# Mutating a nanobody against the bacterial chaperone DnaJ

The starting design is a 117-residue nanobody that sits on a patch made mostly of loops in its target, a sequence from the bacterial chaperone protein DnaJ. All structures and binding outcomes here come from computational prediction, not from measurement.

Target sequence: MFKNGTSKTTQIGYVNRNNQKNHGTRGIVGNDHNQVSYKLECMMADCGEVYGSNGTDVFQRKCPTCQGGKPGIGF

Starting nanobody: QLQLVESGGGLVQAGGSLRLSCTASGSSSLMGWFRQGPGKEREFVAVISSSNGMTYYVDSVKGRFTISRDNAKNTLYLQMNSLKSEDTAVYYCAAIEITGGRRNEYWGKGTRVTVSS

The two are predicted to dock like this:
């Protein structure tokens, strides 16, 4: 079950400035200390990439497939 | 296997314009441009979706570059206006093809753009 984080950008349904949608967390540790990984989906039509991101990155996260973002992490 | 061929690169003075083309051997749902400047990593430039024409640009080119697509010709374009020396790079066409739930990425060999001051 994916759950909300504690901030505005880590709520399920949040869409960031780059059209990346946050689907919440399962509490899996991200690749930055004291972070959990969030499931993101690229909302660009014909993309739909699904990938993990540290919570602190969500606000400005770019799709690794179609926006030149860094590789996703496990989620 | 999708083949991508870029053209339109060349030498241009700062403030000038160029139009790049990329002809694909078949259809693809998502196409875009990347570039690699001297001594730099390859960076994203722009992308366009075939289904609804939605676009995304890196901030440094927004308002100067326009990506477009002619689906009937399987051709992707990049109109580059108000060129700056930092736009000097090899420009690569890229495409994403989704077949049977699998995602394949295809790349052209690139076309060189040199912006002189």
């Amino acid at each position: 079950m994916f759950k909300n984080g504690t901030s505005k950008t880590t709520q399920i349904g949040y869409v960031n400035r780059n059209n990346q949608k946050n689907h919440g967390t399962r509490g899996i540790v991200g690749n930055d200390h004291n972070q959990v990984s969030y499931k993101l989906e690229c909302m660009m039509a014909d993309c739909g990439e699904v990938y993990g991101s540290n919570g602190t990155d969500v606000f400005q996260r770019k799709c690794p497939t179609c926006q030149g973002g860094k590789p996703g992490i496990g989620f | 296997q999708l083949q991508l061929v870029e053209s339109g690169g060349g030498l241009v003075q700062a403030g000038g314009s160029l139009r790049l083309s990329c002809t694909a051997s078949g259809s693809s749902s998502l196409m875009g441009w990347f570039r690699q400047g001297p001594g730099k990593e390859r960076e994203f430039v722009a992308v366009i979706s075939s289904s609804n024409g939605m676009t995304y640009y890196v901030d440094s080119v927004k308002g100067r570059f326009t990506i477009s697509r002619d689906n009937a010709k399987n051709t992707l374009y990049l109109q580059m206006n108000s060129l700056k020396s930092e736009d000097t790079a090899v420009y690569y066409c890229a495409a994403i093809e989704i077949t049977g739930g699998r995602r394949n990425e295809y790349w052209g060999k690139g076309t060189r753009v040199t912006v002189s001051s």

Numbering runs sequentially along each chain, without an antibody scheme. The binder's second complementarity-determining loop (CDR2) hydrogen bonds to target Asp46 through Ser49, Ser50 and Ser51, while Leu30 in CDR1 rests against target Cys47. In CDR3, Ile96 meets target Thr65 and Arg103 pairs with target Glu49. The framework's Phe44 lies along target Cys66, Gln67 and Gly68.

Each mutant is built on and compared with the baseline, meaning the best design so far. Mutations are always in the binder.

## Asparagine 52 to isoleucine, arginine 103 to leucine

Asn52 in CDR2 only grazes target Ala45. Arg103 makes a salt bridge with target Glu49 and a hydrogen bond to the backbone of target Cys47.

Predicted binding is sharply reduced, and the mutant cannot be placed reliably. Leucine can make neither of arginine's polar interactions, a plausible cause, though the change at 52 may also contribute.

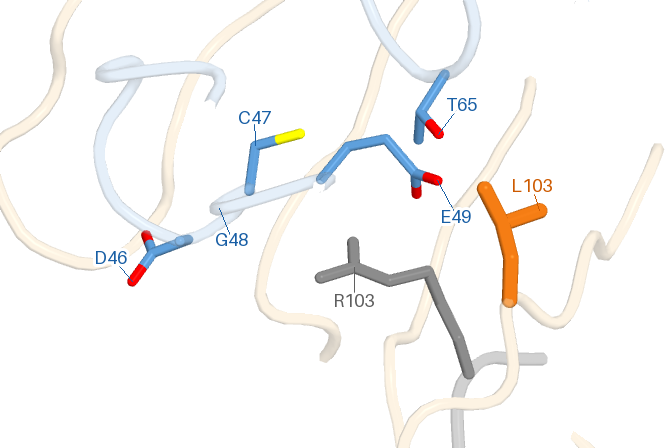
Arginine 103 to leucine, overlaid on the baseline pose, with the old side chain gray, the new one orange and target residues, including Cys47 and Glu49, blue. In every panel, a dashed line is a polar contact in that particular model; the text counts only contacts that most of the models share.

## Tyrosine 56 to leucine

Tyr56, just past CDR2, hydrogen bonds to target Asn18 and lies against both it and target Gln67.

This mutation improves predicted binding and becomes part of the baseline. Leu56 gives up the hydrogen bond but keeps both neighbors and adds target Met44. Binder Phe34 now reaches target Gln67 and Gly68, and binder Asp59 forms a salt bridge with target Arg17, while binder Phe44 and Val47 lose some contacts. The smaller, nonpolar side chain probably suits the methionine and lets this face settle differently.

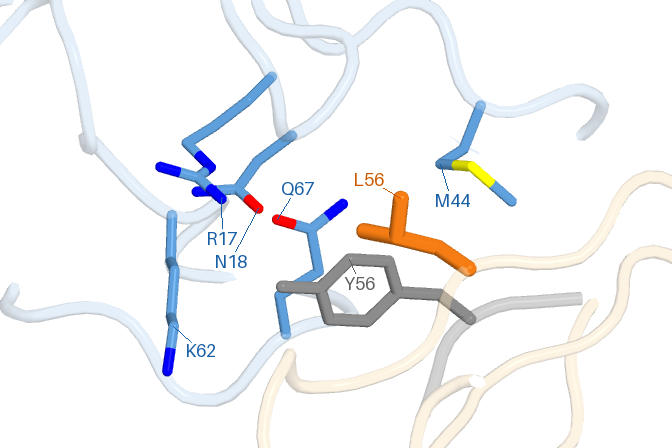
Tyrosine 56 to leucine, beside target Asn18, Met44 and Gln67.

## Valine 47 to leucine, asparagine 52 to phenylalanine

Val47, on the strand entering CDR2, now touches target Met44, and Asn52 still brushes target Ala45.

The pair greatly reduces predicted binding, leaving no dependable model of the complex. Both side chains grow, so either could crowd this target loop.

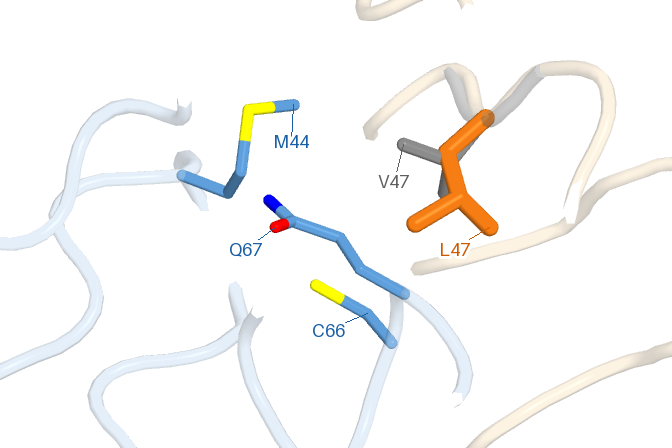
Valine 47 to leucine, overlaid on the baseline pose near target Met44, Cys66 and Gln67.

## Serine 49 to methionine

In this baseline, Ser49 is tucked against target Ala45 and Asp46.

Predicted binding is strongly reduced by this single change, and no convincing arrangement emerges. The likely reason is that CDR2 approaches the target too closely here to admit a long side chain.

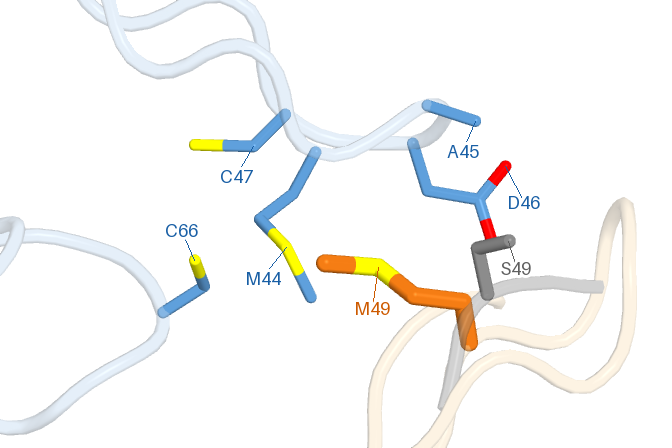
Serine 49 to methionine, with target Met44, Ala45 and Asp46.

## Serine 29 to asparagine, serine 50 to tryptophan

Both serines meet target Asp46: Ser29 leans on it from CDR1, and Ser50 binds it through a backbone hydrogen bond.

Predicted binding is improved, so both mutations are carried forward. Trp50 preserves the backbone bond, Asn29 only skims the aspartate, and binder Leu30 gains contact with target Cys66. A backbone bond can survive a side-chain swap, which may be why tryptophan is tolerated. These small shifts do not clearly explain the gain or show which mutation supplies it.

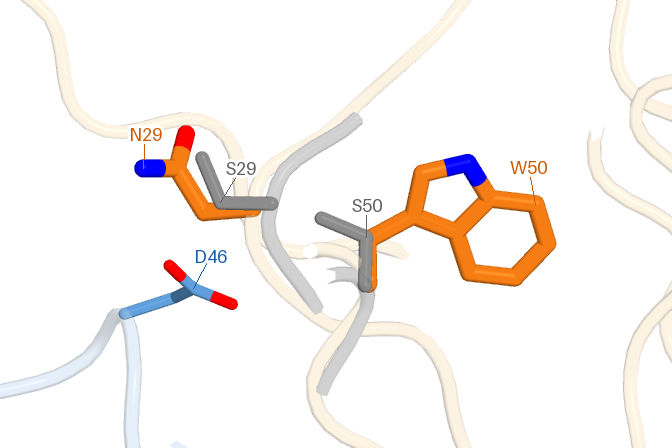
Serine 29 to asparagine and serine 50 to tryptophan, around target Asp46.

## Asparagine 52 to tryptophan

Asn52 makes only glancing contact with target Ala45 and Asp46.

With tryptophan here, predicted binding is much reduced and the binder's placement is uncertain. Light contact evidently does not make a position free to change. The ring may be too bulky, or asparagine may help shape the CDR2 turn.

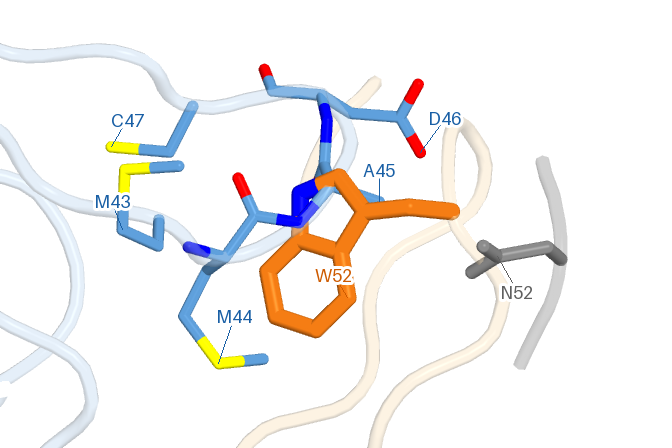
Asparagine 52 to tryptophan, overlaid on the baseline pose beside target Met43 through Cys47.

## Serine 49 to leucine

In the current baseline, Ser49 touches target Ala45 and hydrogen bonds to its backbone.

The result is a large reduction in predicted binding, without a trustworthy complex. Like methionine, leucine adds bulk and removes the hydroxyl, which suggests a tight, polar site.

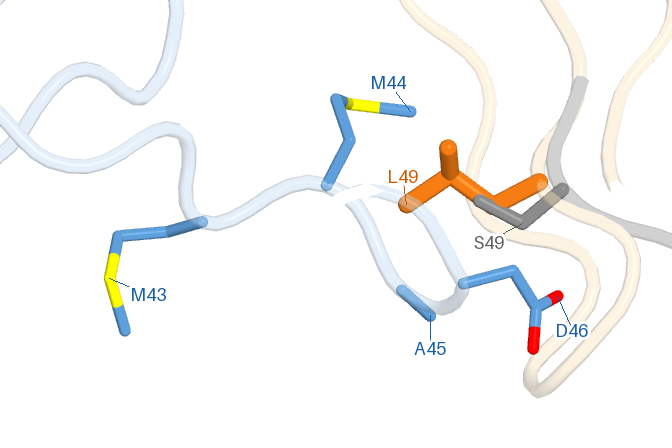
Serine 49 to leucine, overlaid on the baseline pose near target Met44, Ala45 and Asp46.

## Leucine 30 to tyrosine, serine 51 to methionine

Leu30 nestles among target Asp46, Cys47 and Cys66. Ser51 hydrogen bonds to that aspartate through both backbone and side chain.

Predicted binding is severely reduced, and no reliable pose is found. Methionine cannot replace serine's hydroxyl, and tyrosine may overfill leucine's space, but the effects cannot be separated.

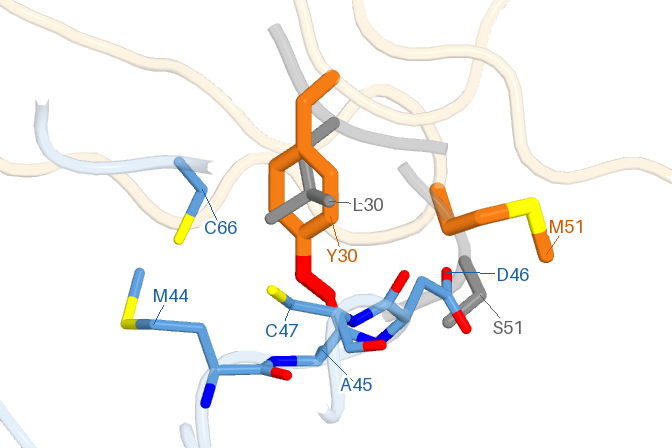
Leucine 30 to tyrosine and serine 51 to methionine, with target Asp46, Cys47 and Cys66.

## Methionine 54 to arginine, isoleucine 98 to lysine

Met54 in CDR2 lies against target Met44, and Ile98 in CDR3 against target Cys47.

Together these mutations reduce predicted binding by a wide margin, leaving the docking unresolved. Each puts a positive charge into a largely nonpolar contact, where shedding water is probably costly.

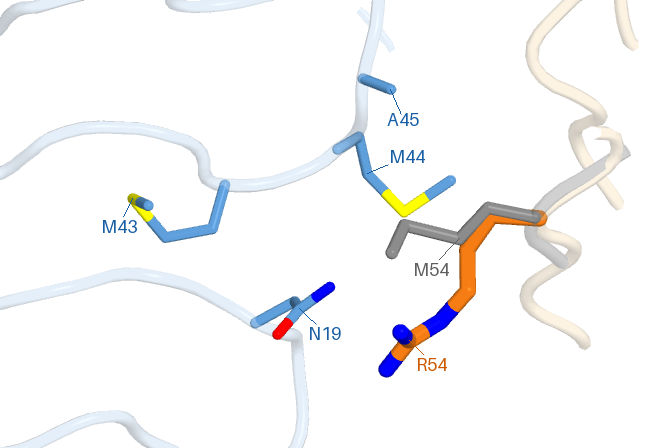
Methionine 54 to arginine, near target Asn19, Met43, Met44 and Ala45.

## Serine 49 to valine, glutamate 105 to threonine

Ser49 bonds to the backbone of target Ala45, while Glu105, late in CDR3, lightly touches target Pro64 and Thr65.

Predicted binding is greatly reduced, with no credible complex to inspect. The earlier mutants at 49 make valine the likelier cause, as it is branched and lacks a hydroxyl, although threonine is not tested alone.

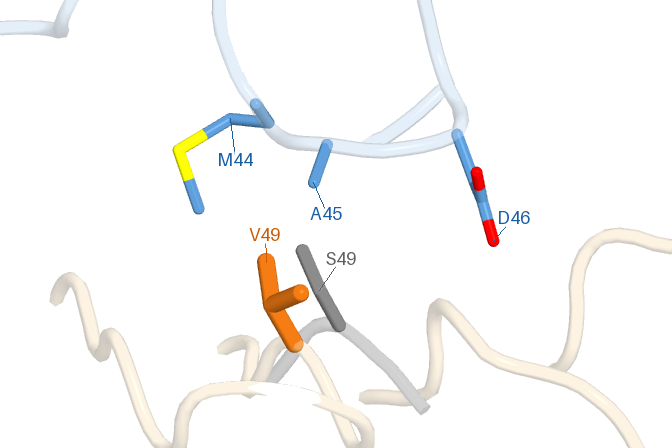
Serine 49 to valine, beside target Met44, Ala45 and Asp46.

## Leucine 30 to asparagine, serine 49 to lysine

Leu30 covers target Asp46, Cys47 and Cys66, and Ser49 holds the adjacent backbone at target Ala45.

This mutant's predicted binding is heavily reduced, and its position is unclear. Lysine is probably too long for position 49, and asparagine may weaken the nonpolar contact with the cysteines.

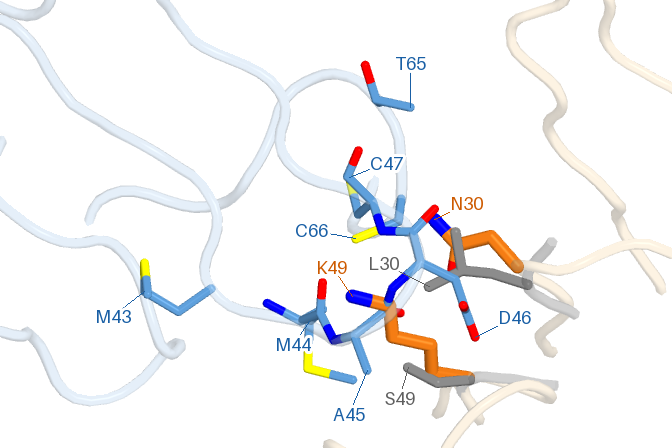
Leucine 30 to asparagine and serine 49 to lysine, overlaid on the baseline pose with target Ala45, Asp46, Cys47 and Cys66.

## Leucine 30 to arginine, asparagine 52 to valine

Leu30 sits against target Asp46, Cys47 and Cys66, whereas Asn52 is at the fringe of target Ala45 and Asp46.

A steep reduction in predicted binding follows, with no well-defined pose. Despite the nearby aspartate, arginine may fit poorly against the cysteines, and valine could separately disturb the CDR2 turn.

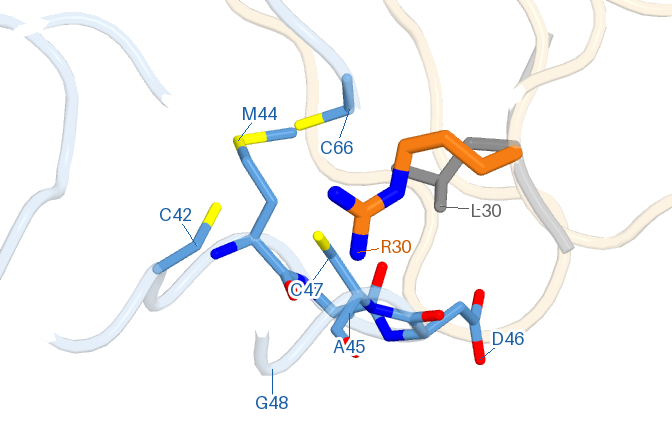
Leucine 30 to arginine, overlaid on the baseline pose among target Asp46, Cys47 and Cys66.

## Asparagine 52 to arginine, isoleucine 98 to tryptophan

Asn52 just reaches target Ala45 and Asp46, and Ile98 rests on target Cys47.

Predicted binding is far reduced, though here the complex can still be examined. Arg52 contacts target Ala45, Trp98 hydrogen bonds to the backbone of target Asp46, and binder Ser49 and Met54 add packing nearby. However, Ser49 loses its bond to target Ala45, binder Leu30 leaves target Cys66, and binder Arg103 loses its packing against target Glu49. The larger residues seem to make new contacts at the expense of more useful ones.

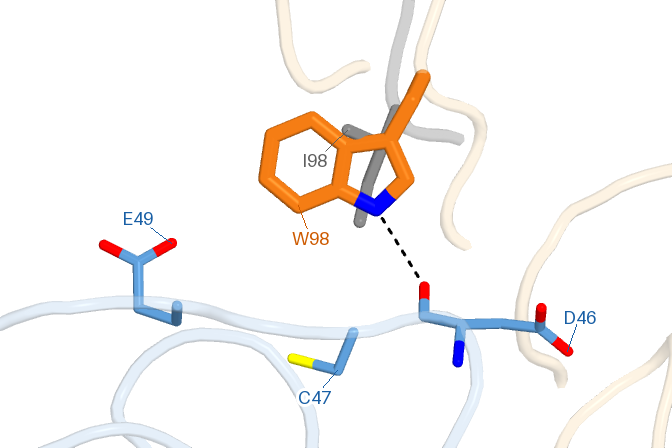
Isoleucine 98 to tryptophan, with target Asp46, Cys47 and Glu49.

## Leucine 30 to tyrosine, methionine 54 to tyrosine

Leu30 contacts target Asp46, Cys47 and Cys66, while Met54 meets target Met44.

The tyrosines sharply reduce predicted binding, and the model yields no settled placement. Rigid rings may fit poorly where aliphatic chains sat. Both mutants containing Tyr30 fare badly, but neither isolates it.

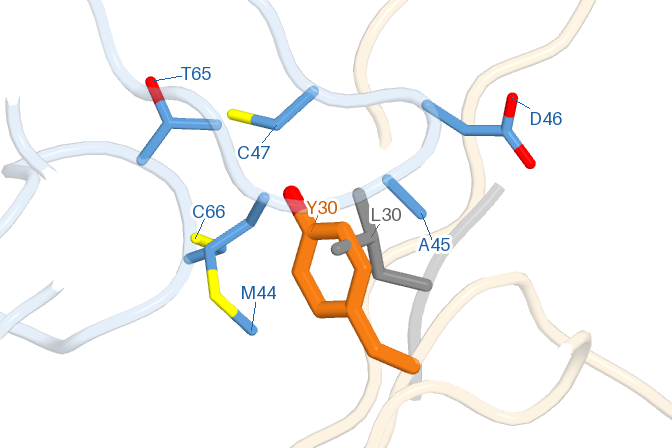
Leucine 30 to tyrosine, near target Asp46, Cys47 and Cys66.

## Serine 49 to phenylalanine, isoleucine 98 to tyrosine

Ser49 and Ile98 touch the same target loop, at Ala45 and Cys47 respectively.

Predicted binding is very much reduced, and no contacts can be assigned with confidence. Crowding at 49 would fit every other replacement tried there, so this says little about Tyr98.

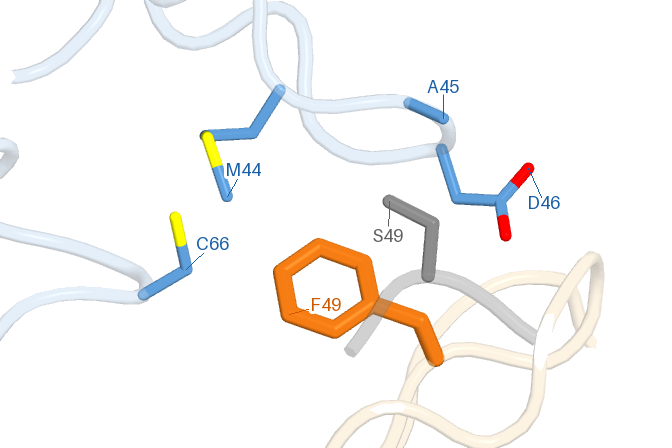
Serine 49 to phenylalanine, with target Met44, Ala45, Asp46 and Cys66.

## Arginine 103 to lysine, glutamate 105 to lysine

Arg103 forms a salt bridge with target Glu49, touches target Thr65 and bonds to the backbone of target Cys47. Glu105 has only marginal contact with target Pro64 and Thr65.

Predicted binding is improved, and this mutant becomes the baseline. Lys103 loses the backbone bond but retains the salt bridge and threonine contact. Lys105 hydrogen bonds to the backbone of target Pro64 and Thr65, and binder Ile96 gains target Cys66. Lysine can donate hydrogen bonds to backbone carbonyls, which charged glutamate cannot. That may explain the gain, though neither mutation is tested alone.

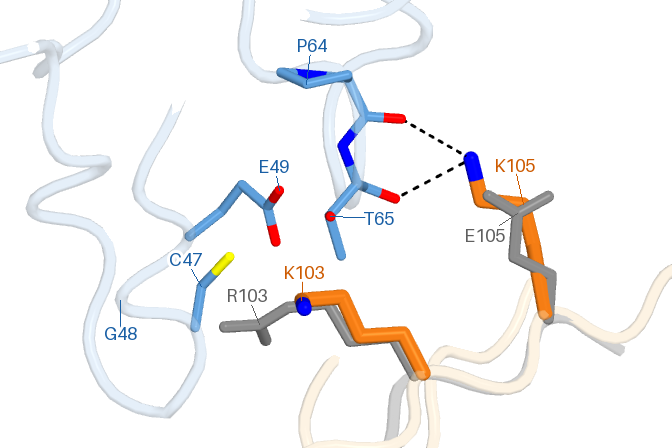
Arginine 103 to lysine and glutamate 105 to lysine, with target Cys47, Glu49, Pro64 and Thr65.

## The best design and what this target wants

The best design carries serine 29 to asparagine, serine 50 to tryptophan, tyrosine 56 to leucine, arginine 103 to lysine and glutamate 105 to lysine. Its predicted binding is greatly improved over the start, and its interface is modelled with confidence.

Final nanobody: QLQLVESGGGLVQAGGSLRLSCTASGSSNLMGWFRQGPGKEREFVAVISWSNGMTLYVDSVKGRFTISRDNAKNTLYLQMNSLKSEDTAVYYCAAIEITGGRKNKYWGKGTRVTVSS

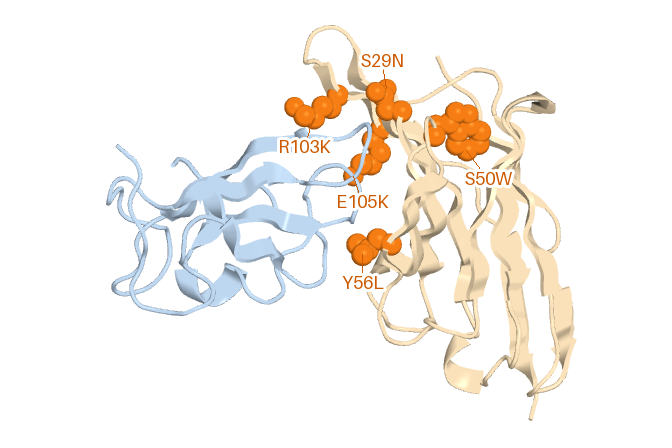
The whole final complex, with the target pale blue, the binder pale orange and side chains that differ from the start as orange spheres.

The predictions favor a close, polar fit around target Ala45 and Asp46, made by small hydroxyl side chains at binder positions 49 and 51, the backbone at 50 and 51, and binder Asn29. Around this they favor nonpolar side chains of moderate size: binder Leu30, Ile96 and Ile98 over target Cys47, Thr65 and Cys66, and binder Met54 and Leu56 against target Met44. The framework's Phe34 and Phe44 cover target Gln67.

Among charged residues, the favored design has an acid at binder 59 for target Arg17, a positive charge at 103 for target Glu49, and a lysine at 105 for the backbone of target Pro64 and Thr65.

The predictions argue most clearly against enlarging binder Ser49 or putting tryptophan in place of Asn52. They also disfavor other replacements at 52, aromatic or charged residues at 30, 54 and 98, and removing the hydroxyl at 51 or the charge at 103, although that evidence comes only from paired mutations.